Student: The target is the Thiamine pyrophosphate enzyme N-terminal TPP-binding domain-containing protein from Burkholderiales.

Target sequence: MSSVNLQPFSIPASACVEALARNRVDHVVTVPDWVQLALHQRLEAGVPEVKLVGCCSENQVVTVAAGLTLGGKRPLLMMQNQGLYNCMNTLRAVCLDAQMPLVFMVGQFGREYANLGQPSTASRRTMVRIMEPLLGAIKVPFLCLDSEADLVRMDEAYALAHTQRTAVVLLVSAPMAWR

Starting minibinder: MSKYDKITEEQFQELIELAKKLSLENTVEIAYVAFTEAANDPDKSTAGYAYRQLKNLLEEIINS

The two are predicted to dock like this:
């Protein structure tokens, strides 16, 4: 389905599935994300040990993931950048007040190809360039996934989220590759 | 270092242990109720309130 293969930036969905398994992720709670569509389709087709949970809003993603975490599960929250903007208040209540360790994987939807390999703050798109400064302002750690080699940062995100008991955001720069 | 309330590791583990006594579905529902209310009320915007509210909701369902 995707006609885009932006090496070195596009992360293969198969590598993401391996990263989920390595981090013992058992649920992916999502509002579907165009940037991460290749991963979403694999999850819909079935990934062993992983349940895909679709929600009607990103606020619901955050509360469902909080409950899963309380219930001893290990979710990954998937959404696009505008979805994170839409659920910032719920993120504050769940992660900053109640200190739930949640890892968000957020597609930088609308990031222009010319910006790949440069700072996201240099993007022509407001939707892209304000993400990192906003996360900094609310003191939510983030790590960029700009290539397949960066997938080890998912491991770092889970460790950081649980050590600090807070939200940690993984930012996906380019549409995922279908392989 | 922090001047604000924190949920201690002991308190957080207490919530986890209470949640083990419930179905996953009930735990998800409790989180929905708690955080929908907390999002809209400044008096509920502290770690201490979050801990007490979650504990109370978990205990109510356990004891029903």
């Amino acid at each position: 389905m995707s006609s885009v293969n932006l090496q070195p930036f596009s992360i293969p969905a198969s590598a993401c599935v391996e990263a989920l398994a390595r981090n013992r992720v058992d649920h992916v709670v999502t509002v579907p994300d165009w940037v991460q569509l290749a991963l979403h389709q694999r999850l819909e087709a079935g990934v062993p040990e992983v349940k895909l949970v679709g929600c009607c809003s990103e606020n619901q993603v955050v509360t469902v993931a909080a409950g899963l975490t309380l219930g001893g599960k290990r979710p990954l929250l998937m959404m696009q950048n505008q979805g994170l903007y839409n659920c910032m208040n719920t993120l504050r209540a769940v992660c900053l007040d109640a200190q739930m360790p949640l890892v968000f994987m957020v597609g930088q939807f609308g990031r222009e190809y010319a910006n790949l390999g440069q700072p996201s703050t240099a993007s022509r798109r407001t939707m892209v360039r304000i993400m990192e400064p906003l996360l900094g302002a609310i003191k939510v750690p983030f790590l960029c996934l700009d290539s397949e080699a960066d997938l080890v940062r998912m491991d770092e995100a889970y460790a950081l989220a649980h050590t600090q008991r807070t939200a940690v955001v993984l930012l996906v720069s380019a549409p995922m590759a279908w392989r | 270092m922090s001047k604000y309330d924190k949920i201690t590791e002991e308190q957080f583990q207490e919530l986890i242990e209470l949640a083990k006594k419930l179905s996953l579905e009930n735990t998800v529902e409790i989180a929905y109720v708690a955080f929908t209310e907390a999002a809209n009320d400044p008096d509920k915007s502290t770690a201490g309130y979050a801990y007490r509210q979650l504990k109370n909701l978990l205990e109510e369902i356990i004891n029903s």

Tutor: Every structure and binding effect here is a computer prediction, not a measurement.

Student: The first round mutates the binder from F to V at position 12 and S to D at position 45. F12, in helix 1, lies against the target's M100, P101 and R165, while loop residue S45 hydrogen-bonds to its R92 and D97. What happens?

Tutor: The design ranks far lower, so the start remains the reference. Valine reaches only M100, and D45 has no steady partner. Lost packing and an acid near the target's D97 could both contribute.

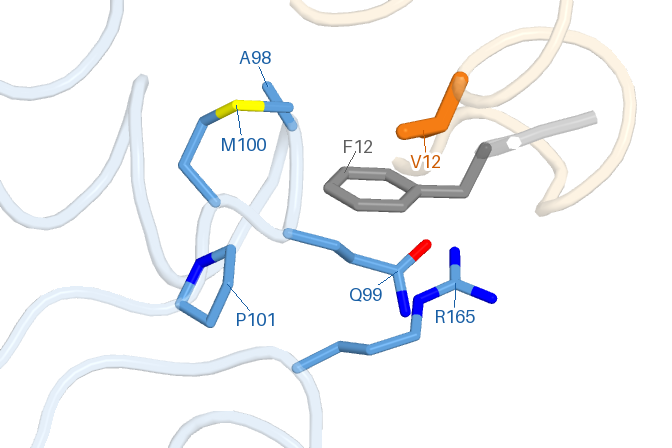
F to V at position 12 near target M100, P101 and R165, with the old side chain gray, the new one orange and target residues blue. Throughout, dashed lines are the polar contacts of just the one model drawn; only those that persist from model to model count as bonds in the text.

Student: What about F to Y at position 12 with L to F at position 24? L24, in helix 2, touches the target's L68, G71 and K73.

Tutor: A large predicted loss. Tyrosine keeps the old contacts, whereas F24 holds only the target's K73. The ring may fit poorly there, but tyrosine's hydroxyl could also be costly.

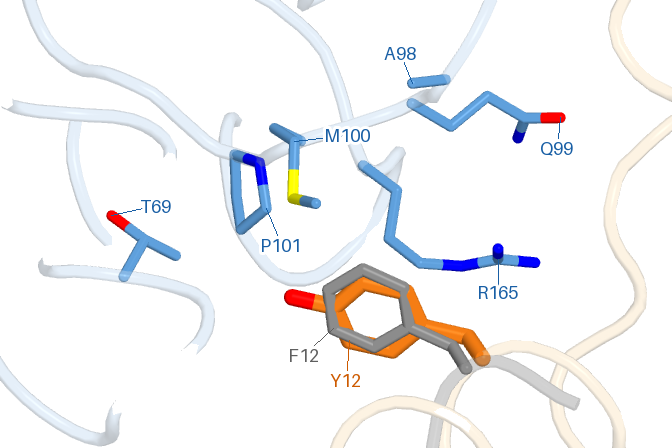
F to Y at position 12, with target T69, M100, P101 and R165.

Student: And F to L at position 12 alone, at that M100, P101 and R165 patch?

Tutor: That is predicted to weaken binding. Leucine merely grazes the target's R165, suggesting that being hydrophobic is insufficient without the ring's reach and flat face.

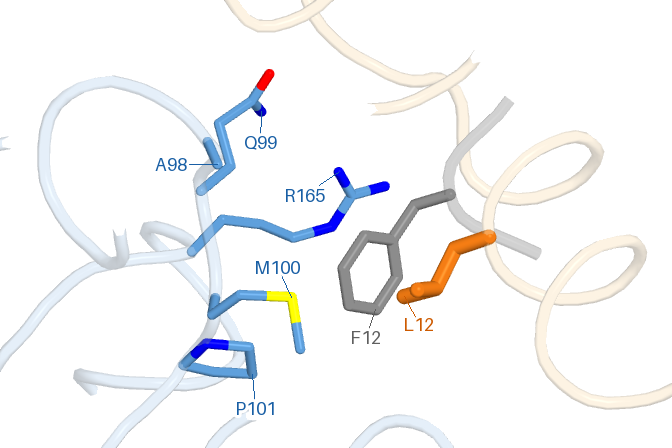
F to L at position 12, with target M100, P101 and R165.

Student: Next is T to S at position 46, a loop residue that brushes the target's D97.

Tutor: The ranking is essentially unchanged, and the reference stays. Serine makes the same faint contact, so threonine's methyl probably adds little.

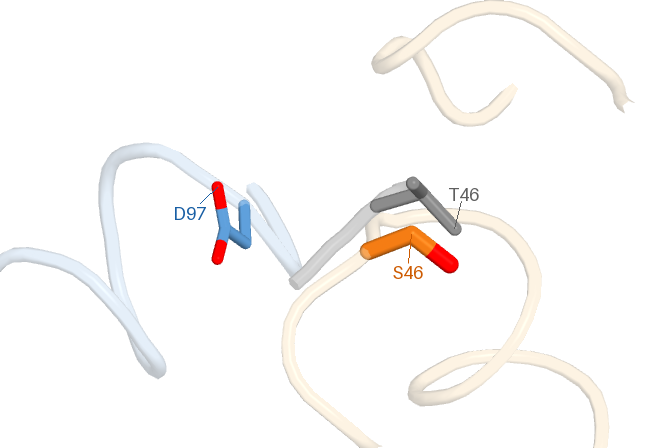
T to S at position 46, beside target D97.

Student: How does F to R at position 12 fare, again replacing the ring against the target's M100, P101 and R165?

Tutor: It is expected to be a much weaker binder. The packing disappears, and arginine brings its positive charge close to the target's R165, probably adding repulsion.

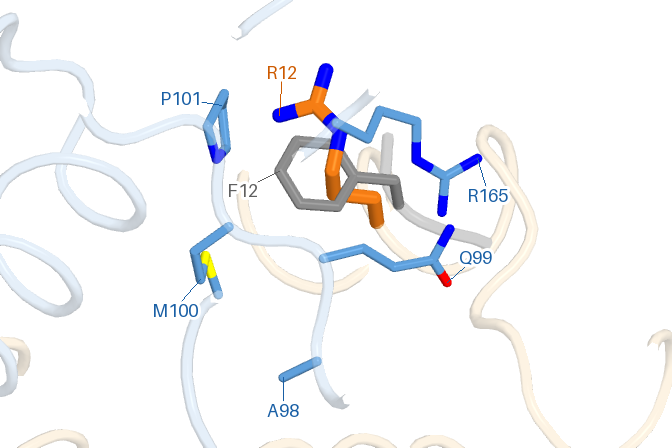
F to R at position 12, facing target M100, P101 and R165.

Student: Now I to L at position 7 and A to V at position 50. Both touch the target's A98, and the loop backbone at I7 hydrogen-bonds to its Q99 and R165.

Tutor: No appreciable change is predicted, so neither is kept. Both lose A98, but the backbone bonds survive and the binder's L15 gains the target's L70, which may compensate.

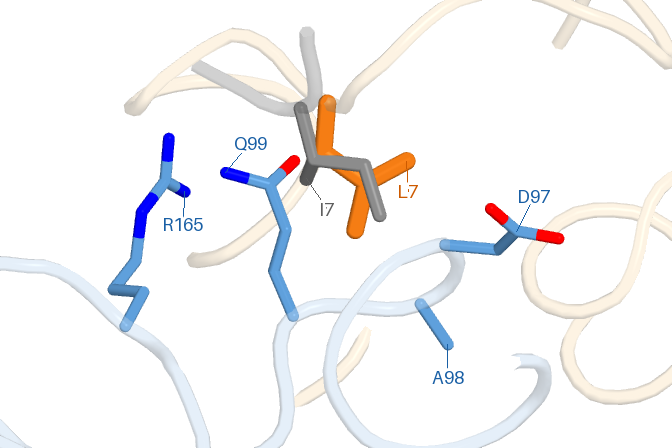
I to L at position 7, with target A98, Q99 and R165.

Student: Suppose F to L at position 12 accompanies L to F at position 24, altering the contacts around the target's M100 and L68 together?

Tutor: The pair ranks far lower. No reliable binding arrangement emerges, so contacts cannot explain it. Since L12 alone costs less, F24 probably adds to the damage.

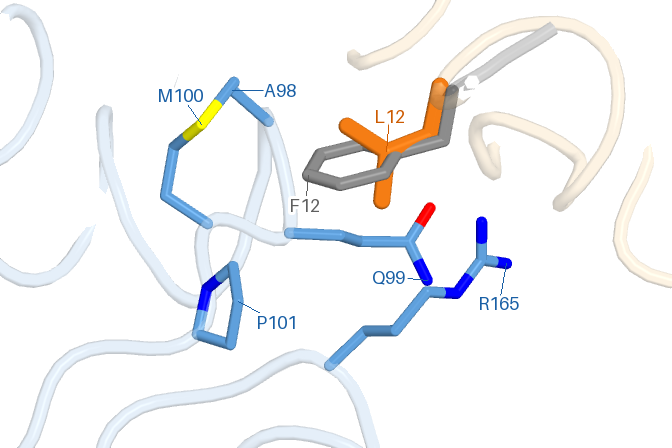
F to L at position 12, shown with target M100, P101 and R165.

Student: Then F to T at position 12 with F to S at position 35? Like F12, F35 covers hydrophobic surface, reaching from helix 2 to the target's A66, A93, V94 and A98.

Tutor: This is predicted to weaken binding greatly. Both small polar residues hardly meet the target, the binder shifts, and its E9 loses a salt bridge to the target's R165. Removing both rings probably leaves too little to seat it.

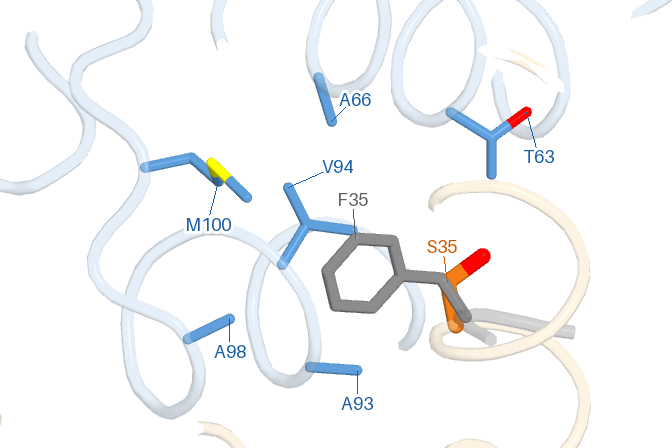
F to S at position 35, with target A66, A93, V94 and A98.

Student: What of S to W at position 45, where serine hydrogen-bonds to the target's R92 and D97?

Tutor: It ranks lower. Tryptophan only skims those residues and A98, and the hydrogen bonds vanish. This charged spot seems to suit a small hydroxyl better than bulk.

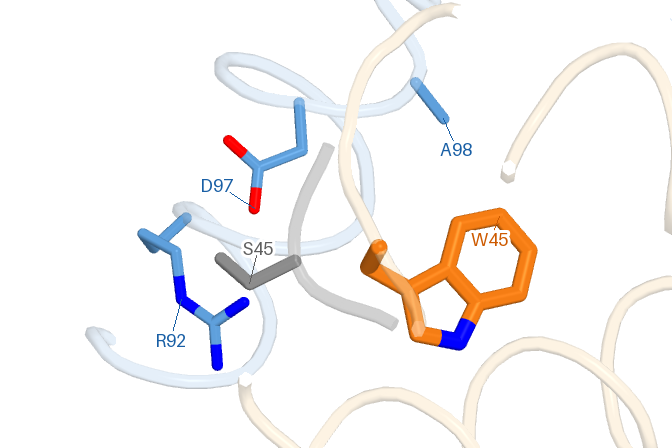
S to W at position 45, near target R92, D97 and A98.

Student: This round has N to K at position 26 and T to V at position 27, in helix 2. N26 has no steady target contact, and T27 rests against the target's G67 and L70.

Tutor: A predicted gain, and this becomes the reference. V27 keeps those contacts, while K26 has none. Replacing a hydroxyl with a methyl plausibly suits the nonpolar surface, although lysine could contribute by favoring the helix.

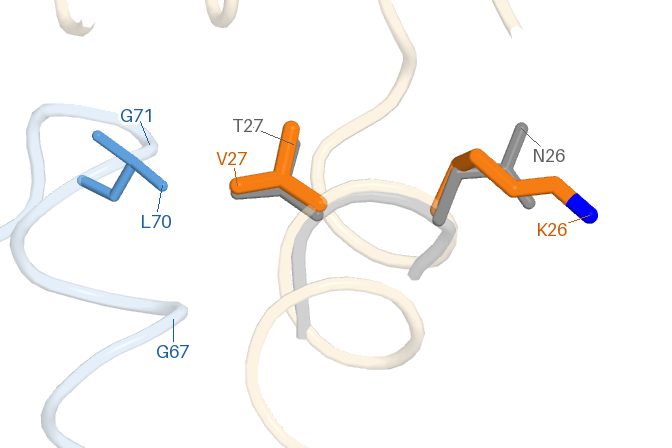
T to V at position 27 and N to K at position 26, with target G67, L70 and G71.

Student: And V to I at position 28, which sits against the target's V64, G67 and L68?

Tutor: It ranks about level, so valine stays. Isoleucine meets the same residues, apparently gaining nothing from its extra carbon.

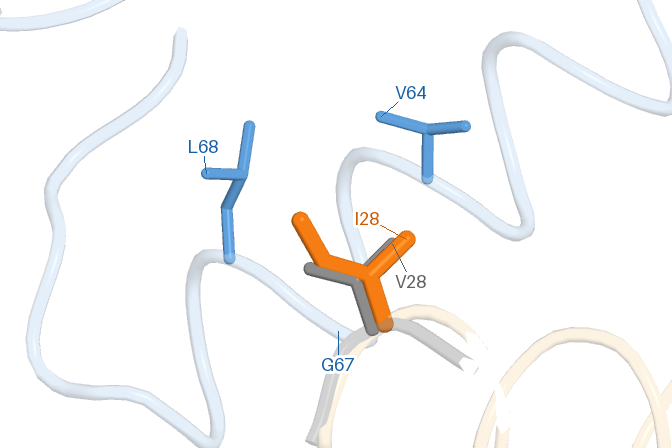
V to I at position 28, with target V64, G67 and L68.

Student: What about A to P at position 47? Alanine begins helix 3 and lightly contacts the target's D97 and Q99.

Tutor: The mutation is predicted to strengthen binding and is carried forward. Proline's own contacts remain light, but the binder's K6 gains Q99 and its F35 gains M100, while S45 loses its bond to D97. Proline often suits a helix's first turn and may steady this junction.

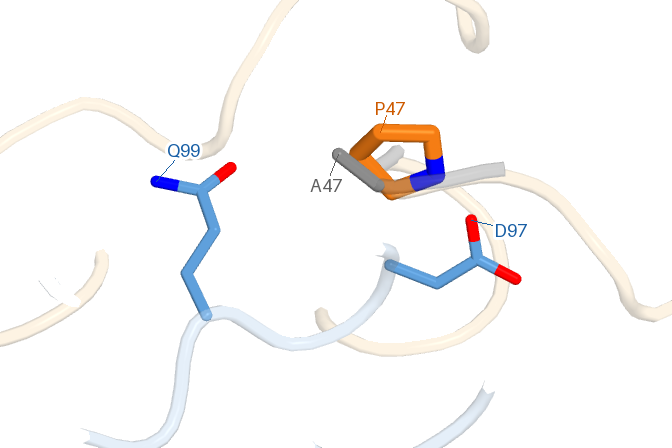
A to P at position 47, beside target D97 and Q99.

Student: Next come I to V at position 7 and E to L at position 9. I7 now nestles against the target's A98 and Q99, and E9, in helix 1, forms the salt bridge with R165.

Tutor: Expect a weaker binder. V7 keeps the backbone bonds but loses the packing, leucine cannot pair with a charge, and the binder's F12 loses R165. Either mutation could be responsible.

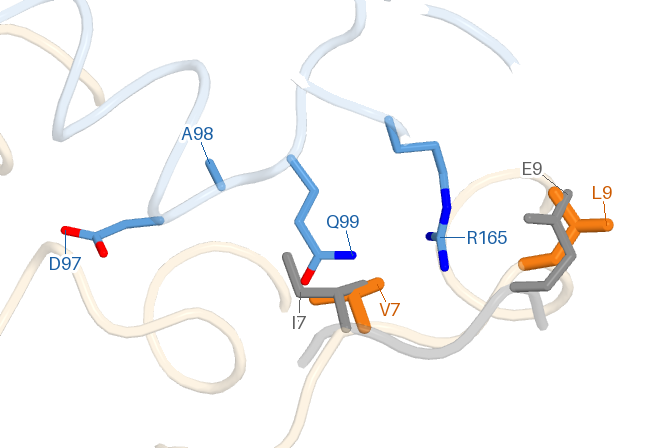
I to V at position 7 and E to L at position 9, with target A98, Q99 and R165.

Student: How about Y to H at position 32 with I to K at position 61? Y32, in helix 2, grazes the target's Q60 and T63, while I61, in helix 3, has no lasting contact.

Tutor: This ranks higher and becomes the reference. Histidine fits against the target's T63 and hydrogen-bonds to it, a plausible source of the gain. K61 stays off the interface, though an indirect contribution remains possible.

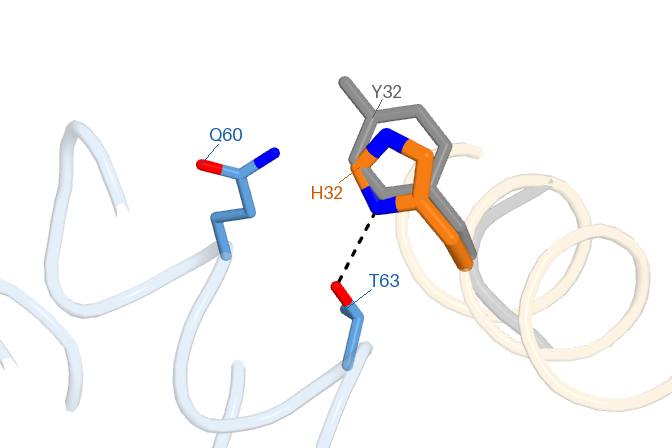
Y to H at position 32, with target Q60 and T63.

Student: And V to G at position 27, where valine leans on the target's L70?

Tutor: A predicted loss. Glycine gives up L70 and scarcely reaches G67. It removes hydrophobic contact and may also loosen the helix.

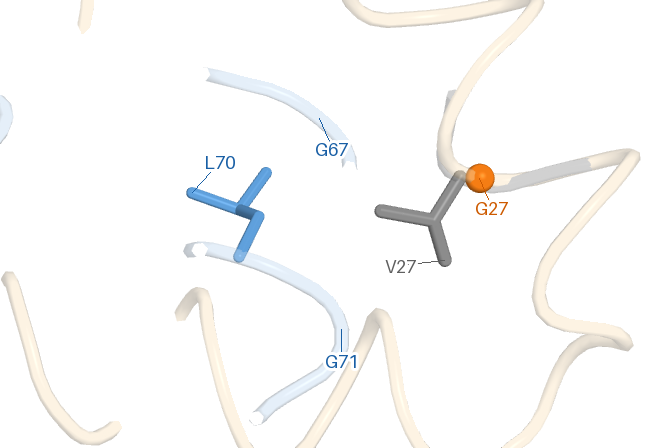
V to G at position 27, near target G67, L70 and G71.

Student: Consider T to D at position 8 and E to Y at position 9. Loop residue T8 brushes the target's R165, the salt-bridge partner of E9.

Tutor: The design ranks lower. Both newcomers make only glancing contact with R165, so the neighboring acid does not replace the bridge. That loss is a likely cause, though it is not isolated.

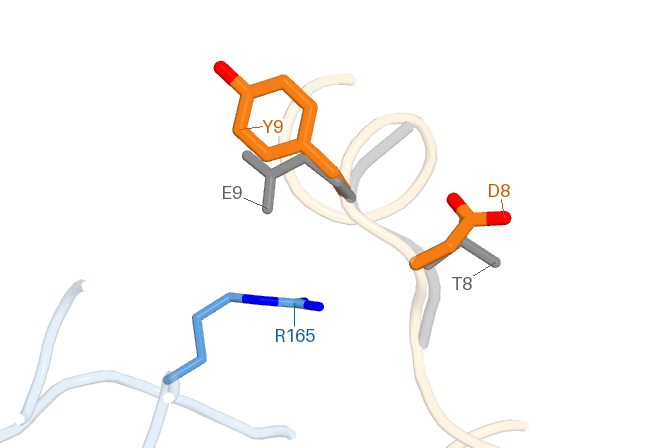
T to D at position 8 and E to Y at position 9, beside target R165.

Student: What happens with V to Q at position 27 and A to I at position 50? The old residues touch the target's L70 and A98, respectively.

Tutor: The predicted loss is large. Q27 trades L70 for G71, I50 meets D97 and A98, and the binder's L24 and V28 lose some packing. Glutamine's polarity or isoleucine's bulk may unsettle helix 2.

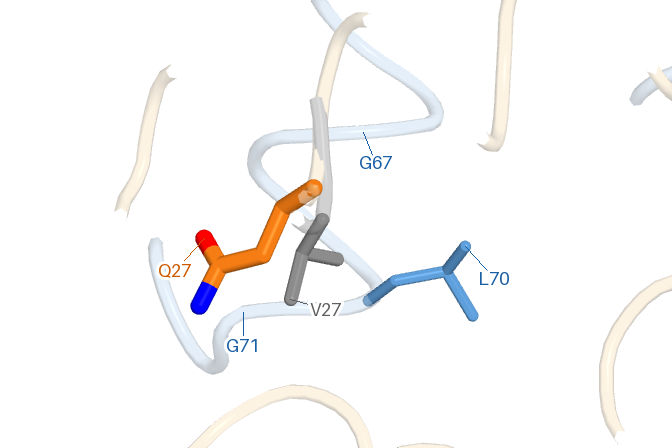
V to Q at position 27, with target G67, L70 and G71.

Student: And F to M at position 35, whose ring now touches the target's A66, V94, A98 and M100?

Tutor: The ranking hardly moves, and phenylalanine stays. Methionine retains only V94 and A98, so a flexible hydrophobic chain seems sufficient here.

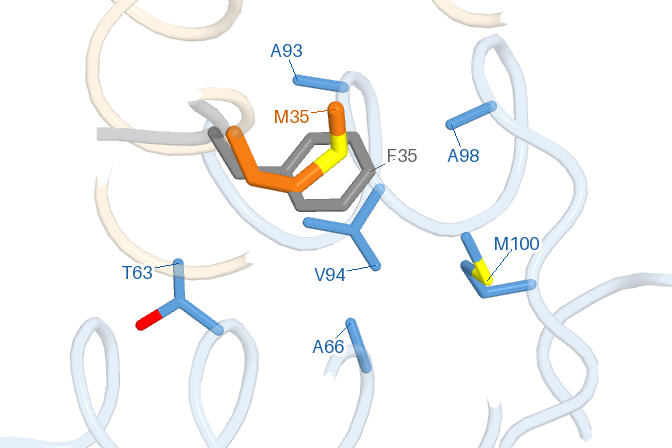
F to M at position 35, with target A66, V94, A98 and M100.

Student: Which design is best overall?

Tutor: The reference carrying K26, V27, H32, P47 and K61. It ranks far higher than the start, with a confidently predicted interface.

Final sequence: MSKYDKITEEQFQELIELAKKLSLEKVVEIAHVAFTEAANDPDKSTPGYAYRQLKNLLEEKINS

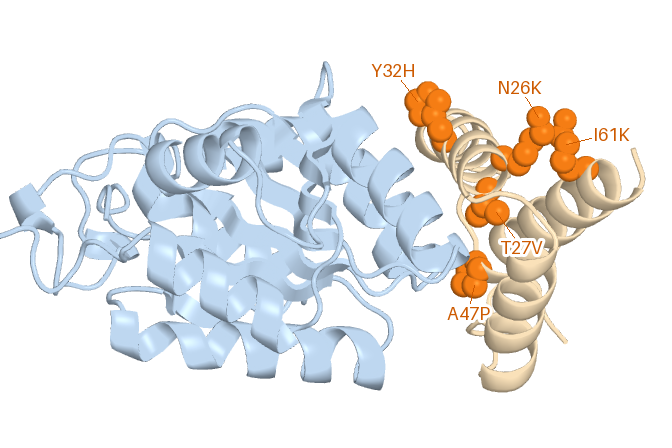
The final complex, with the target pale blue, the binder pale orange and side chains that differ from the start as orange spheres.

Student: So what does this target want from a binder?

Tutor: The predictions favor hydrophobic coverage with well-placed polar partners. Binder F12 suits the target's M100, P101 and R165, and every design replacing it ranks lower. Position 35 takes phenylalanine or methionine against V94 and A98. Binder L24, V27 and valine or isoleucine at 28 cover the target helix from V64 to G71, with I16 and A19 also meeting L70.

Around that core, they favor the binder's E9 and position 7 backbone facing R165, H32 bonding to T63, S45 bonding to R92, and proline starting helix 3. Avoid a smaller or positively charged residue at 12, glycine at 27 and tryptophan at 45. Phenylalanine at 24, glutamine at 27, serine at 35 and losing the acid at 9 also look unfavorable, though each appears only alongside another mutation.